Shaping a minibinder against a Myxococcota nonheme iron enzyme

The target, a SUMF1/EgtB/PvdO family nonheme iron enzyme or possibly one domain of it, has this sequence: MDQGEFPGLRQIPRTQINLAEARAACRDRGARLCTMEEWRTACRGPHNWRHPYGQRGELDRCNGASSSGAVQDLSRSGARDRCVTPGEHYDLEGNVAEWVEDGLALGGDSATRSPSCDARLRPSADTRAPTVGLRCCLDLAP

The starting design is a 63-residue minibinder: MKYKLVAATNFYFELEGELQLAIQLLFVSDEGEEEYGLDQFKVSEVTNIEDPIDKVADYFLAQ

Computed backbone of the complex, before any changes:
Amino acid sequence: MDQGEFPGLRQIPRTQINLAEARAACRDRGARLCTMEEWRTACRGPHNWRHPYGQRGELDRCNGASSSGAVQDLSRSGARDRCVTPGEHYDLEGNVAEWVEDGLALGGDSATRSPSCDARLRPSADTRAPTVGLRCCLDLAP
Amino acid sequence: MKYKLVAATNFYFELEGELQLAIQLLFVSDEGEEEYGLDQFKVSEVTNIEDPIDKVADYFLAQ
């Protein structure tokens, strides 16, 4: 699993990309989209936390909707250095929701009021929203 | 499982030179699961805000 949102850490995430385009973006790098199970396992960790950083949510730690419910601007991936798993995966919660092979977008986005490892967006497959992006997973060689 | 719509967020953005309306709907199940519907619409094709909200809800609930 990539450490940051596509195209990578320290970059503004690629958005306005539908599911088919997201699959192709990962394939062009010799990768694929993560499965929902892979994505959730990386986010929740071995302790099955609700958030990448722990069980209890912390306001403004990850880039979700503001306390007033306002949509926030996207940040460069990894800009919120405390929005991270112990495995050093950034922005799994918030910023952009991330396409997975199952056709969902996970983690919530900067418009999501309660972003978490359990947040699931169900966009139409043709949706090219400005708050939905991706990250990639690699198959390990046998 | 039955879902209830509990919140809606909408915002505008530009895609390929056309103004779009994005709609994100929060649904909560009878068992307390939270899920979000999301879709977008060309503003030139929208006559009122309720039609896009209903379309996103219909798409979500049909799955």
């Amino acid at each position: 699993m990539d450490q940051g949102e596509f195209p990578g850490l320290r970059q503004i995430p690629r958005t306005q990309i539908n599911l088919a385009e997201a699959r192709a973006a990962c394939r062009d790098r010799g990768a694929r989209l993560c499965t929902m199970e892979e994505w959730r396992t990386a986010c929740r960790g071995p302790h099955n936390w609700r958030h990448p950083y722990g069980q209890r949510g912390e306001l403004d730690r990850c880039n979700g909707a503001s306390s007033s419910g306002a949509v926030q601007d996207l940040s460069r991936s990894g800009a919120r250095d405390r929005c991270v798993t112990p495995g050093e995966h950034y922005d799994l919660e918030g910023n952009v929701a991330e396409w997975v092979e199952d056709g969902l977008a996970l983690g919530g986005d900067s418009a999501t009021r309660s972003p978490s490892c359990d947040a699931r967006l169900r966009p139409s497959a043709d949706t090219r929203a400005p708050t939905v992006g991706l990250r990639c997973c690699l198959d390990l060689a046998p | 499982m039955k879902y209830k719509l509990v919140a809606a967020t909408n915002f505008y953005f530009e895609l390929e030179g056309e103004l779009q309306l994005a709609i994100q709907l929060l649904f909560v199940s009878d068992e307390g699961e939270e899920e979000y519907g999301l879709d977008q619409f060309k503003v030139s094709e929208v006559t009122n805000i309720e039609d896009p909200i209903d379309k996103v809800a219909d798409y979500f609930l049909a799955q």

The site includes a target strand from Arg120 to Pro123 and the surrounding loops. The binder's third strand pairs with that strand, its second faces target Asp109 and Ala111, and its first reaches target Gln16, Val71 and Pro130. Nothing here is measured; every structure and outcome is a prediction. Substitutions are always in the binder, and the residues they contact belong to the target.

Step 1. Problem: Do threonine 9 to valine and phenylalanine 11 to leucine improve binding? Thr9 grazes the target, while Phe11 rests on Val71, Pro130 and Thr131.

Solution: No, the prediction is roughly neutral, and the start remains the running best. Val9 stays peripheral. Leu11 loses Thr131 but keeps Val71 and Pro130, perhaps enough hydrophobic contact here.

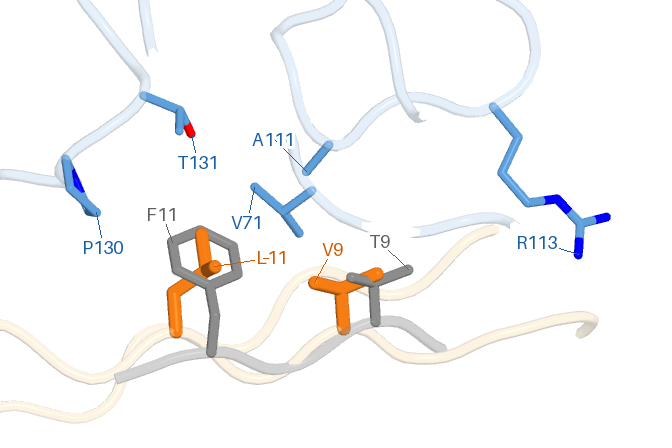
Phenylalanine 11 to leucine and threonine 9 to valine near target Val71, Pro130 and Thr131, with old side chains gray, new ones orange and target residues blue. In every panel, a dashed line is a polar contact in that particular model; the text goes by what most predictions agree on, which may be fewer bonds.

Step 2. Problem: Do glutamine 24 to histidine and glutamate 35 to phenylalanine hurt binding? Gln24 hydrogen bonds to target Asp109 and Thr112, and Glu35 forms salt bridges with Arg120 and Arg122.

Solution: No, they are predicted to help, and both carry forward. His24 keeps the Asp109 bond and also lies against that residue, while Phe35 leans on Arg122. Aromatic rings sit well against arginine, which may offset the lost salt bridges.

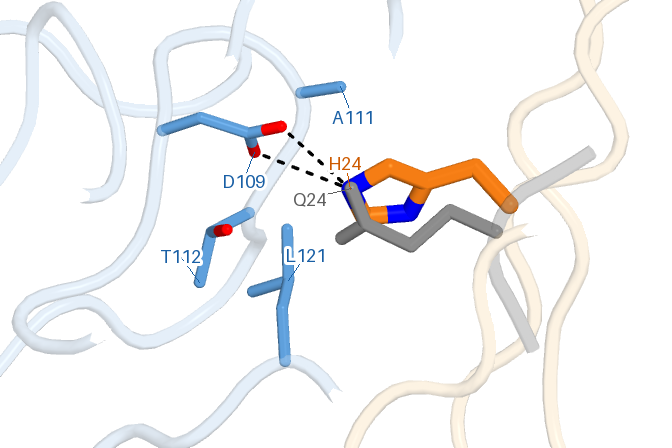
Glutamine 24 to histidine beside target Asp109, Ala111 and Thr112.

Step 3. Problem: What do phenylalanine 35 to tyrosine and leucine 38 to phenylalanine do to the strength of the complex? Phe35 touches target Arg122, and Leu38 touches Thr127 and Ala129.

Solution: They weaken it greatly in the prediction and are dropped. No reliable pose emerges, so crowding by the larger side chains is only a guess.

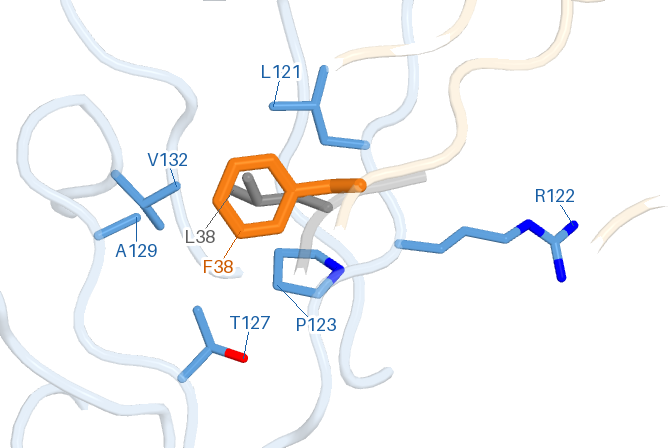
Leucine 38 to phenylalanine near target Leu121, Thr127 and Ala129.

Step 4. Problem: Are threonine 9 to leucine, histidine 24 to glutamine and tyrosine 36 to lysine bad news for binding? Thr9 bonds to the backbone of target Gly69, and His24 to Asp109. Tyr36 lies against Thr112 and Leu121 and bonds to the backbone at Arg113 and Ser114.

Solution: Yes, predicted binding suffers badly, and the running best stands. The binder's placement becomes uncertain. Lysine is an unlikely stand-in for tyrosine's ring and hydroxyl, though any of the three could be responsible.

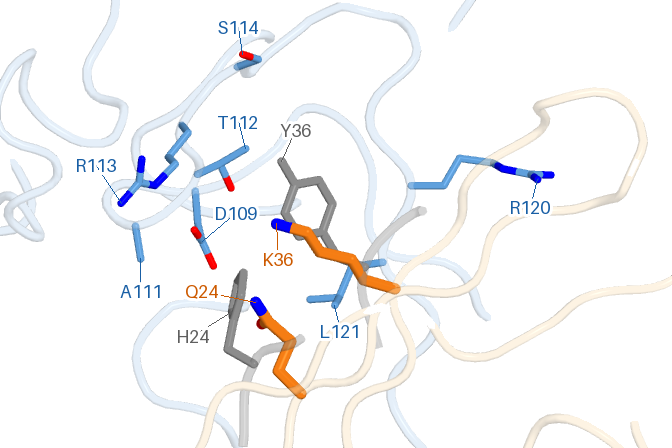
Tyrosine 36 to lysine and histidine 24 to glutamine near target Asp109, Thr112 and Leu121.

Step 5. Problem: Do phenylalanine 35 to glutamate, glutamine 40 to threonine and tyrosine 59 to arginine improve binding? Phe35 touches target Arg122, Gln40 bonds to the backbone of Arg128 and Ala129, and Tyr59 has no lasting contact.

Solution: No, the computed effect is about neutral, and none is kept. Glu35 regains a salt bridge to Arg122, Thr40 simply rests on Ala129, and Arg59 bonds to Ser124 and the Arg122 backbone. Gains and losses may cancel.

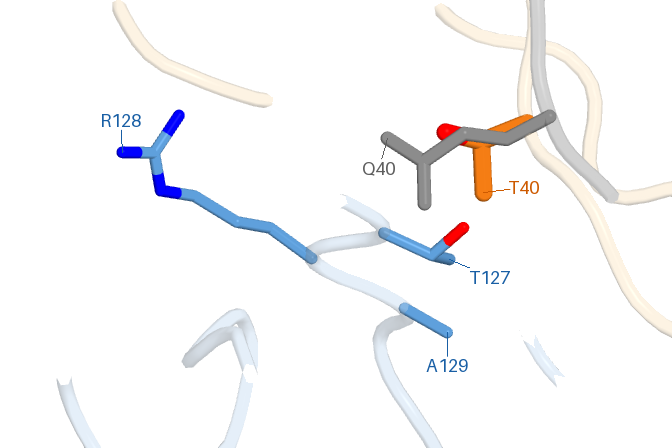
Glutamine 40 to threonine beside target Thr127, Arg128 and Ala129.

Step 6. Problem: Do phenylalanine 13 to methionine and leucine 38 to glutamine hurt binding? Phe13 covers target Pro130, and Leu38 meets Thr127 and Ala129.

Solution: Yes, severely in the prediction, so both are discarded. No trustworthy complex forms. Losing a ring against proline, or putting an amide in a hydrophobic contact, could explain it.

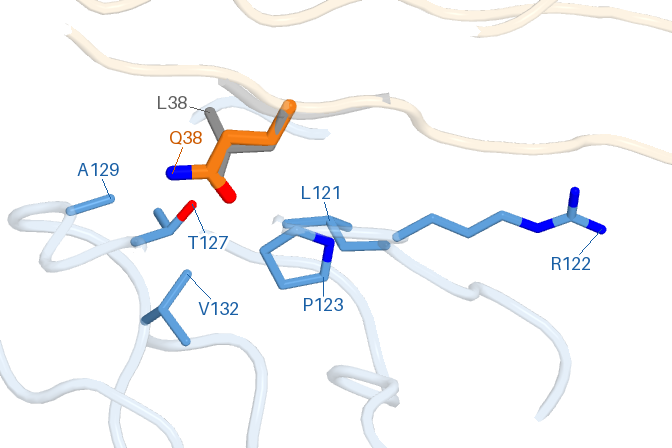
Leucine 38 to glutamine, laid onto the earlier design's pose, near target Thr127 and Ala129.

Step 7. Problem: What do glycine 37 to alanine, glutamine 40 to threonine and tyrosine 59 to arginine do to the complex? Gly37 brushes target Arg122, Gln40 bonds to the Arg128 and Ala129 backbone, and Tyr59 makes no steady contact.

Solution: They are predicted to strengthen it, and all join the running best. Thr40 meets Ala129, Arg59 bonds to Ser124, and binder Phe35 now reaches Leu104. The difference from step 5 is having Phe35 and Ala37. Alanine makes little contact but may steady the strand better than glycine.

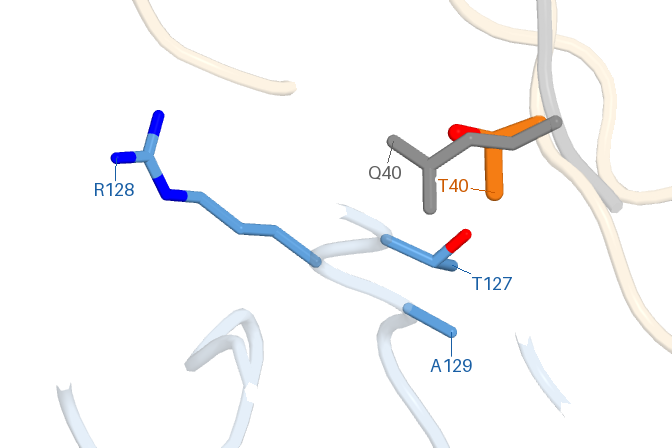
Glutamine 40 to threonine with target Thr127, Arg128 and Ala129.

Step 8. Problem: Are tyrosine 3 to tryptophan and asparagine 10 to proline bad news for binding? Tyr3 skims target Arg120, and Asn10 has no stable partner.

Solution: No, good news: predicted binding rises, and both are kept. Trp3 still only skims Arg120 and Pro10 gains no partner, so the contacts do not explain the gain.

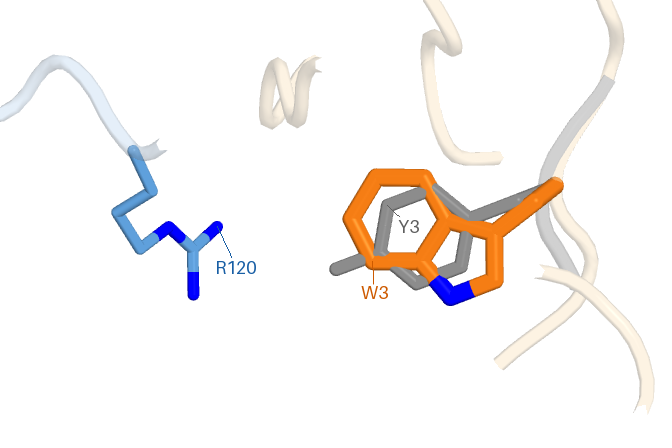
Tyrosine 3 to tryptophan near target Arg120.

Step 9. Problem: Do alanine 7 to serine, leucine 15 to phenylalanine and phenylalanine 35 to leucine improve binding? Ala7 touches target Arg113, Leu15 touches Gln16 and Arg128, and Phe35 spans Leu104, Arg120 and Arg122.

Solution: No, they make predicted binding worse and are set aside. Ser7 loses Arg113, Phe15 loses Arg128, and Leu35 loses Leu104, so thinner packing is the likely cost.

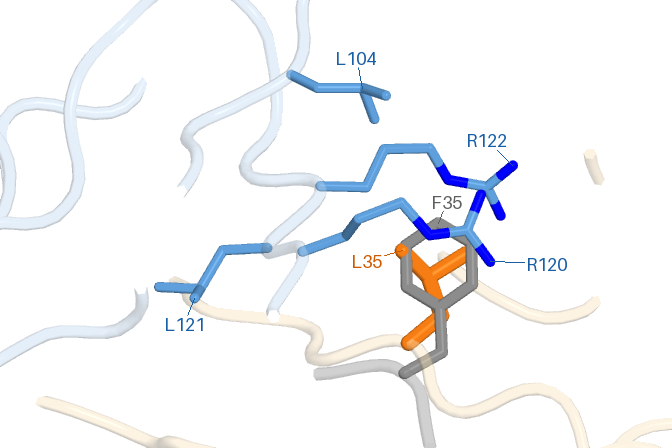
Phenylalanine 35 to leucine among target Leu104, Arg120 and Arg122.

Step 10. Problem: Do phenylalanine 11 to glycine and phenylalanine 13 to leucine hurt binding? Phe11 covers target Val71, Ala111, Pro130 and Thr131, while Phe13 meets Gln16 and Pro130.

Solution: Yes, the prediction falls steeply, and the running best holds. The binder finds no dependable position, probably because both rings around Pro130 are gone.

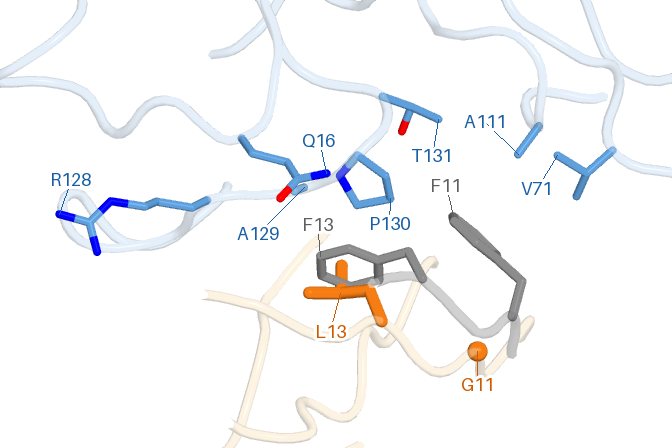
Phenylalanine 11 to glycine and phenylalanine 13 to leucine around target Gln16, Val71 and Pro130.

Step 11. Problem: What do histidine 24 to glutamine and phenylalanine 35 to glutamate do to the complex? His24 bonds to and lies against target Asp109, and Phe35 spans Leu104, Arg120 and Arg122.

Solution: They weaken the modelled complex sharply and are rejected. Gln24 bonds to Asp109 and Thr112, and Glu35 forms salt bridges with both arginines, but Leu104 is released and the binder loses backbone bonds along its third strand. As in step 2, the ring pair seems to fit better than the more flexible polar pair.

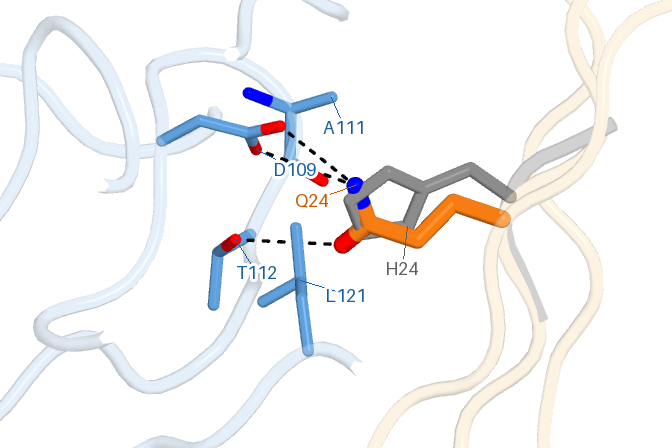
Histidine 24 to glutamine beside target Asp109, Ala111 and Thr112.

Step 12. Problem: Are phenylalanine 11 to leucine and phenylalanine 35 to histidine bad news for binding? Phe11 fills the patch around target Val71 and Pro130, and Phe35 covers Leu104 and the neighboring arginines.

Solution: Yes, computed binding suffers greatly, and neither stays. Leu11 keeps only Val71, and His35 trades its packing for a hydrogen bond to Arg122. Leucine was tolerated in step 1, so the cost may come from histidine or from the changed surroundings.

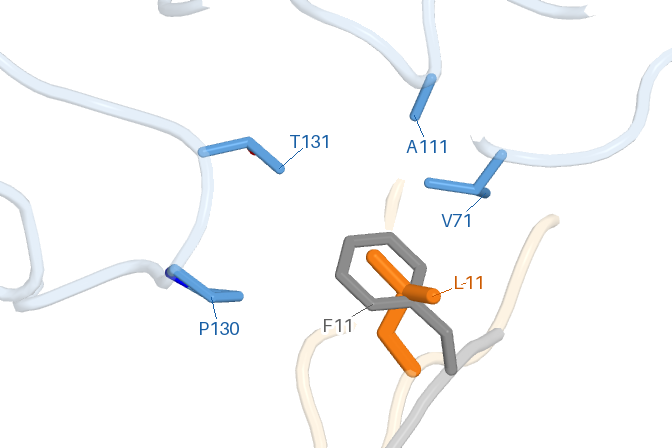
Phenylalanine 11 to leucine near target Val71, Ala111, Pro130 and Thr131.

Step 13. Problem: Do phenylalanine 11 to asparagine and histidine 24 to phenylalanine improve binding? Phe11 sits on the target's Val71 and Pro130 patch, and His24 bonds to Asp109.

Solution: No, predicted binding is far worse, and both are dropped. Asn11 touches only Val71, and Phe24 only Ala111. Phenylalanine cannot donate a hydrogen bond to aspartate, which suggests a ring alone is not enough at position 24.

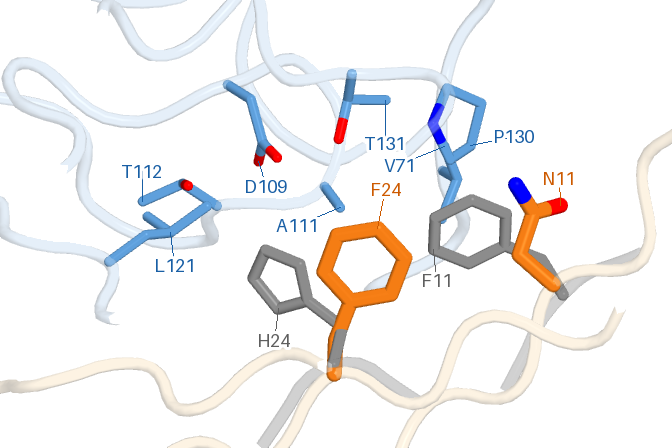
Histidine 24 to phenylalanine and phenylalanine 11 to asparagine near target Val71, Asp109 and Ala111.

Step 14. Problem: Do phenylalanine 11 to glutamine and alanine 37 to tryptophan hurt binding? Phe11 contacts target Val71, Ala111, Pro130 and Thr131, while Ala37 brushes Leu121 and Arg122.

Solution: Yes, heavily in the prediction, leaving the running best unchanged. Gln11 keeps Val71 and Pro130 and Trp37 leans on Arg122, but binder His24 loses Asp109. The polar amide or the bulky ring may shift the binder's seating.

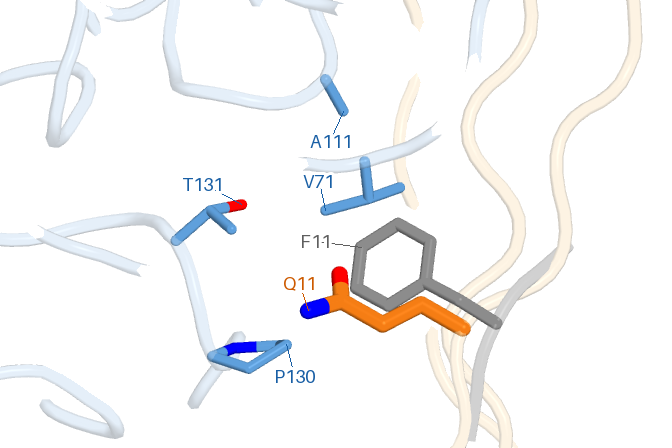
Phenylalanine 11 to glutamine near target Val71, Pro130 and Thr131.

Step 15. Problem: What do histidine 24 to glutamine and threonine 40 to asparagine do to the complex? His24 holds target Asp109, and Thr40 rests on Ala129.

Solution: They are predicted to weaken it greatly and are not kept. Gln24 bonds to Asp109 and Thr112 but no longer lies against Asp109, and Asn40 hardly reaches its loop. Looser contact at both places may be responsible.

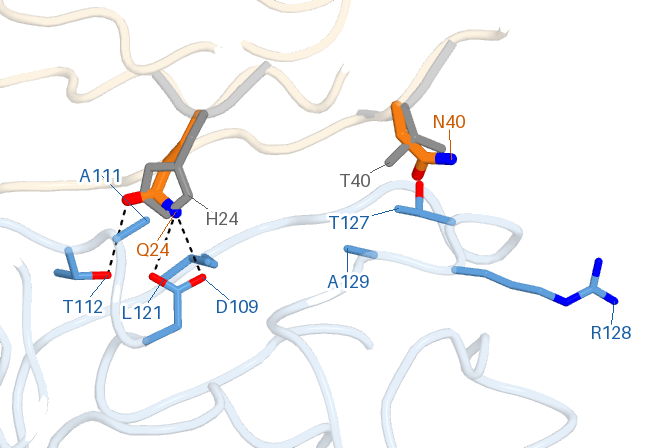
Histidine 24 to glutamine and threonine 40 to asparagine near target Asp109 and Ala129.

Step 16. Problem: Are histidine 24 to glutamine and threonine 40 to glutamine bad news for binding? The current residues again meet target Asp109 and Ala129.

Solution: Yes, predicted binding drops far, and both are discarded. Gln40 recovers its bonds to the Arg128 and Ala129 backbone, yet binder Tyr36 and Asp39 lose bonds to the backbone of Arg113 and Ser124. Steps 11 and 15 show the same losses, pointing to the shared Gln24, although it is never tested alone.

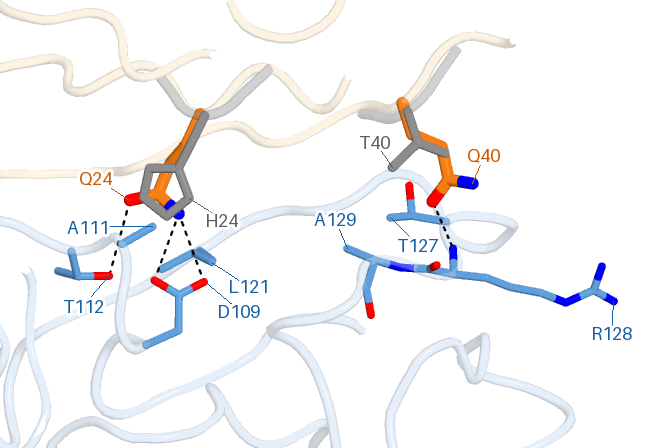
Histidine 24 to glutamine and threonine 40 to glutamine near target Asp109, Arg128 and Ala129.

Step 17. Problem: Do phenylalanine 13 to alanine, aspartate 39 to asparagine and glutamine 63 to phenylalanine improve binding? Phe13 touches target Gln16 and Pro130, Asp39 bonds to Ser124 and Thr127, and Gln63 bonds to Arg122.

Solution: No, they make predicted binding much worse, and none carries forward. With no credible pose to inspect, the lost ring, charge and terminal amide are all suspects.

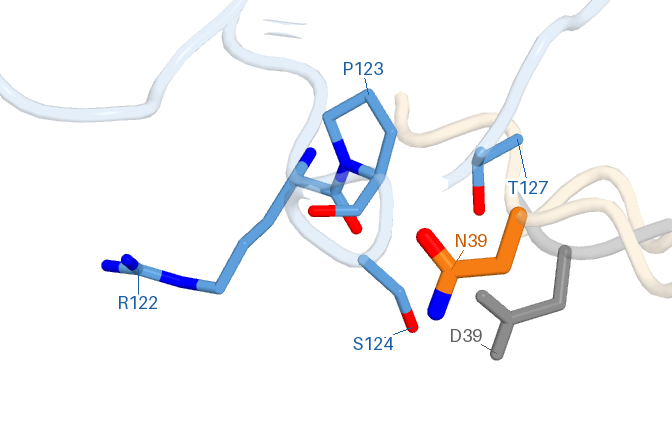
Aspartate 39 to asparagine, laid onto the earlier design's pose, near target Ser124 and Thr127.

Step 18. Problem: Do aspartate 39 to isoleucine and glutamine 63 to leucine hurt binding? Asp39 bonds to target Ser124 and Thr127, and Gln63 to Arg122.

Solution: Yes, the computed loss is large, and the running best stands. The pose is again unresolved. Neither new side chain can hydrogen bond, which probably leaves those polar partners unsatisfied.

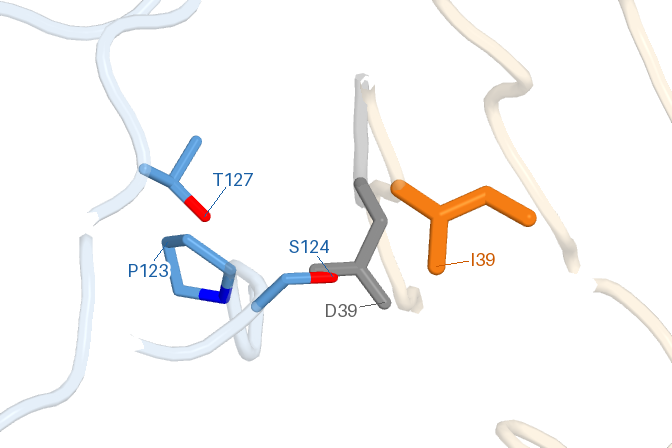
Aspartate 39 to isoleucine near target Pro123, Ser124 and Thr127.

Step 19. Problem: What do phenylalanine 35 to leucine, leucine 38 to methionine and glutamine 63 to leucine do to the complex? Phe35 spans target Leu104, Arg120 and Arg122, Leu38 touches Leu121 and Ala129, and Gln63 bonds to Arg122.

Solution: They weaken it markedly in the prediction and are dropped. Leu35 keeps only Arg120, Met38 exchanges Leu121 for Pro123, and Leu63 touches Arg122 without bonding. The hold on the target strand appears to loosen.

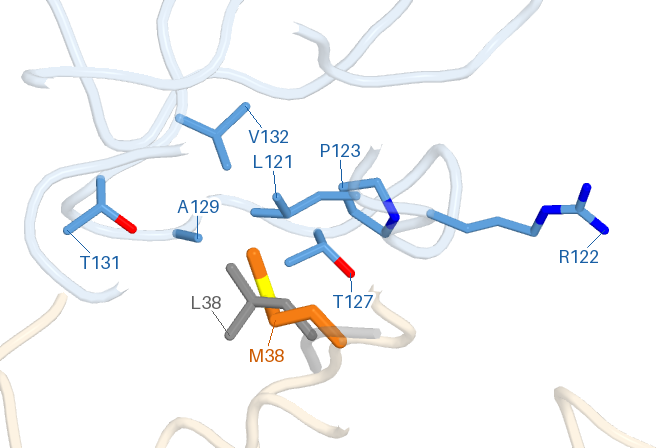
Leucine 38 to methionine near target Leu121, Pro123 and Ala129.

The best design overall comes from step 8 and carries Trp3, Pro10, His24, Phe35, Ala37, Thr40 and Arg59. It is predicted to bind far better than the start, with a confidently modelled interface. Its sequence is: MKWKLVAATPFYFELEGELQLAIHLLFVSDEGEEFYALDTFKVSEVTNIEDPIDKVADRFLAQ

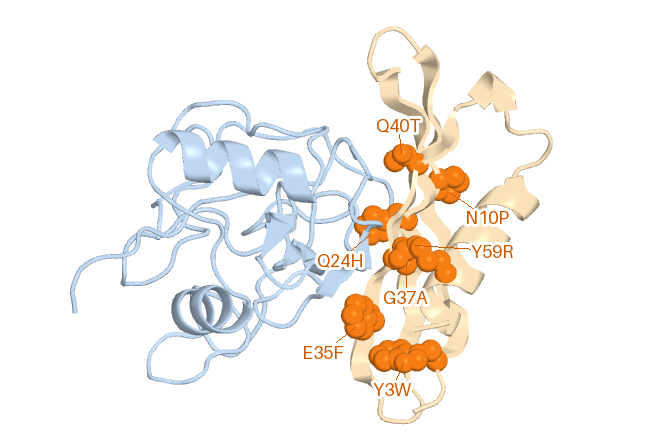
The final complex, with the target pale blue, the binder pale orange and side chains that differ from the start as orange spheres.

Since every step combines substitutions, the lessons for single positions are inferences. The predictions favor a binder strand paired with the target's Arg120 to Arg122 backbone. Along it they favor phenylalanine at 35 across target Leu104 and the arginines, tyrosine at 36 for packing and hydrogen bonds, a small residue at 37, leucine at 38, and aspartate at 39 facing target Ser124 and Thr127. Thr40 suits target Ala129, while Arg59 and Gln63 supply polar partners for target Ser124 and Arg122.

Elsewhere, the predictions favor phenylalanines at 11 and 13 around target Pro130, and histidine at 24, a ring that can also bond to target Asp109. They argue against tiny or polar residues at 11, hydrophobic replacements at 39 and 63, and giving up ring packing at 24 and 35 for extra hydrogen bonds or salt bridges.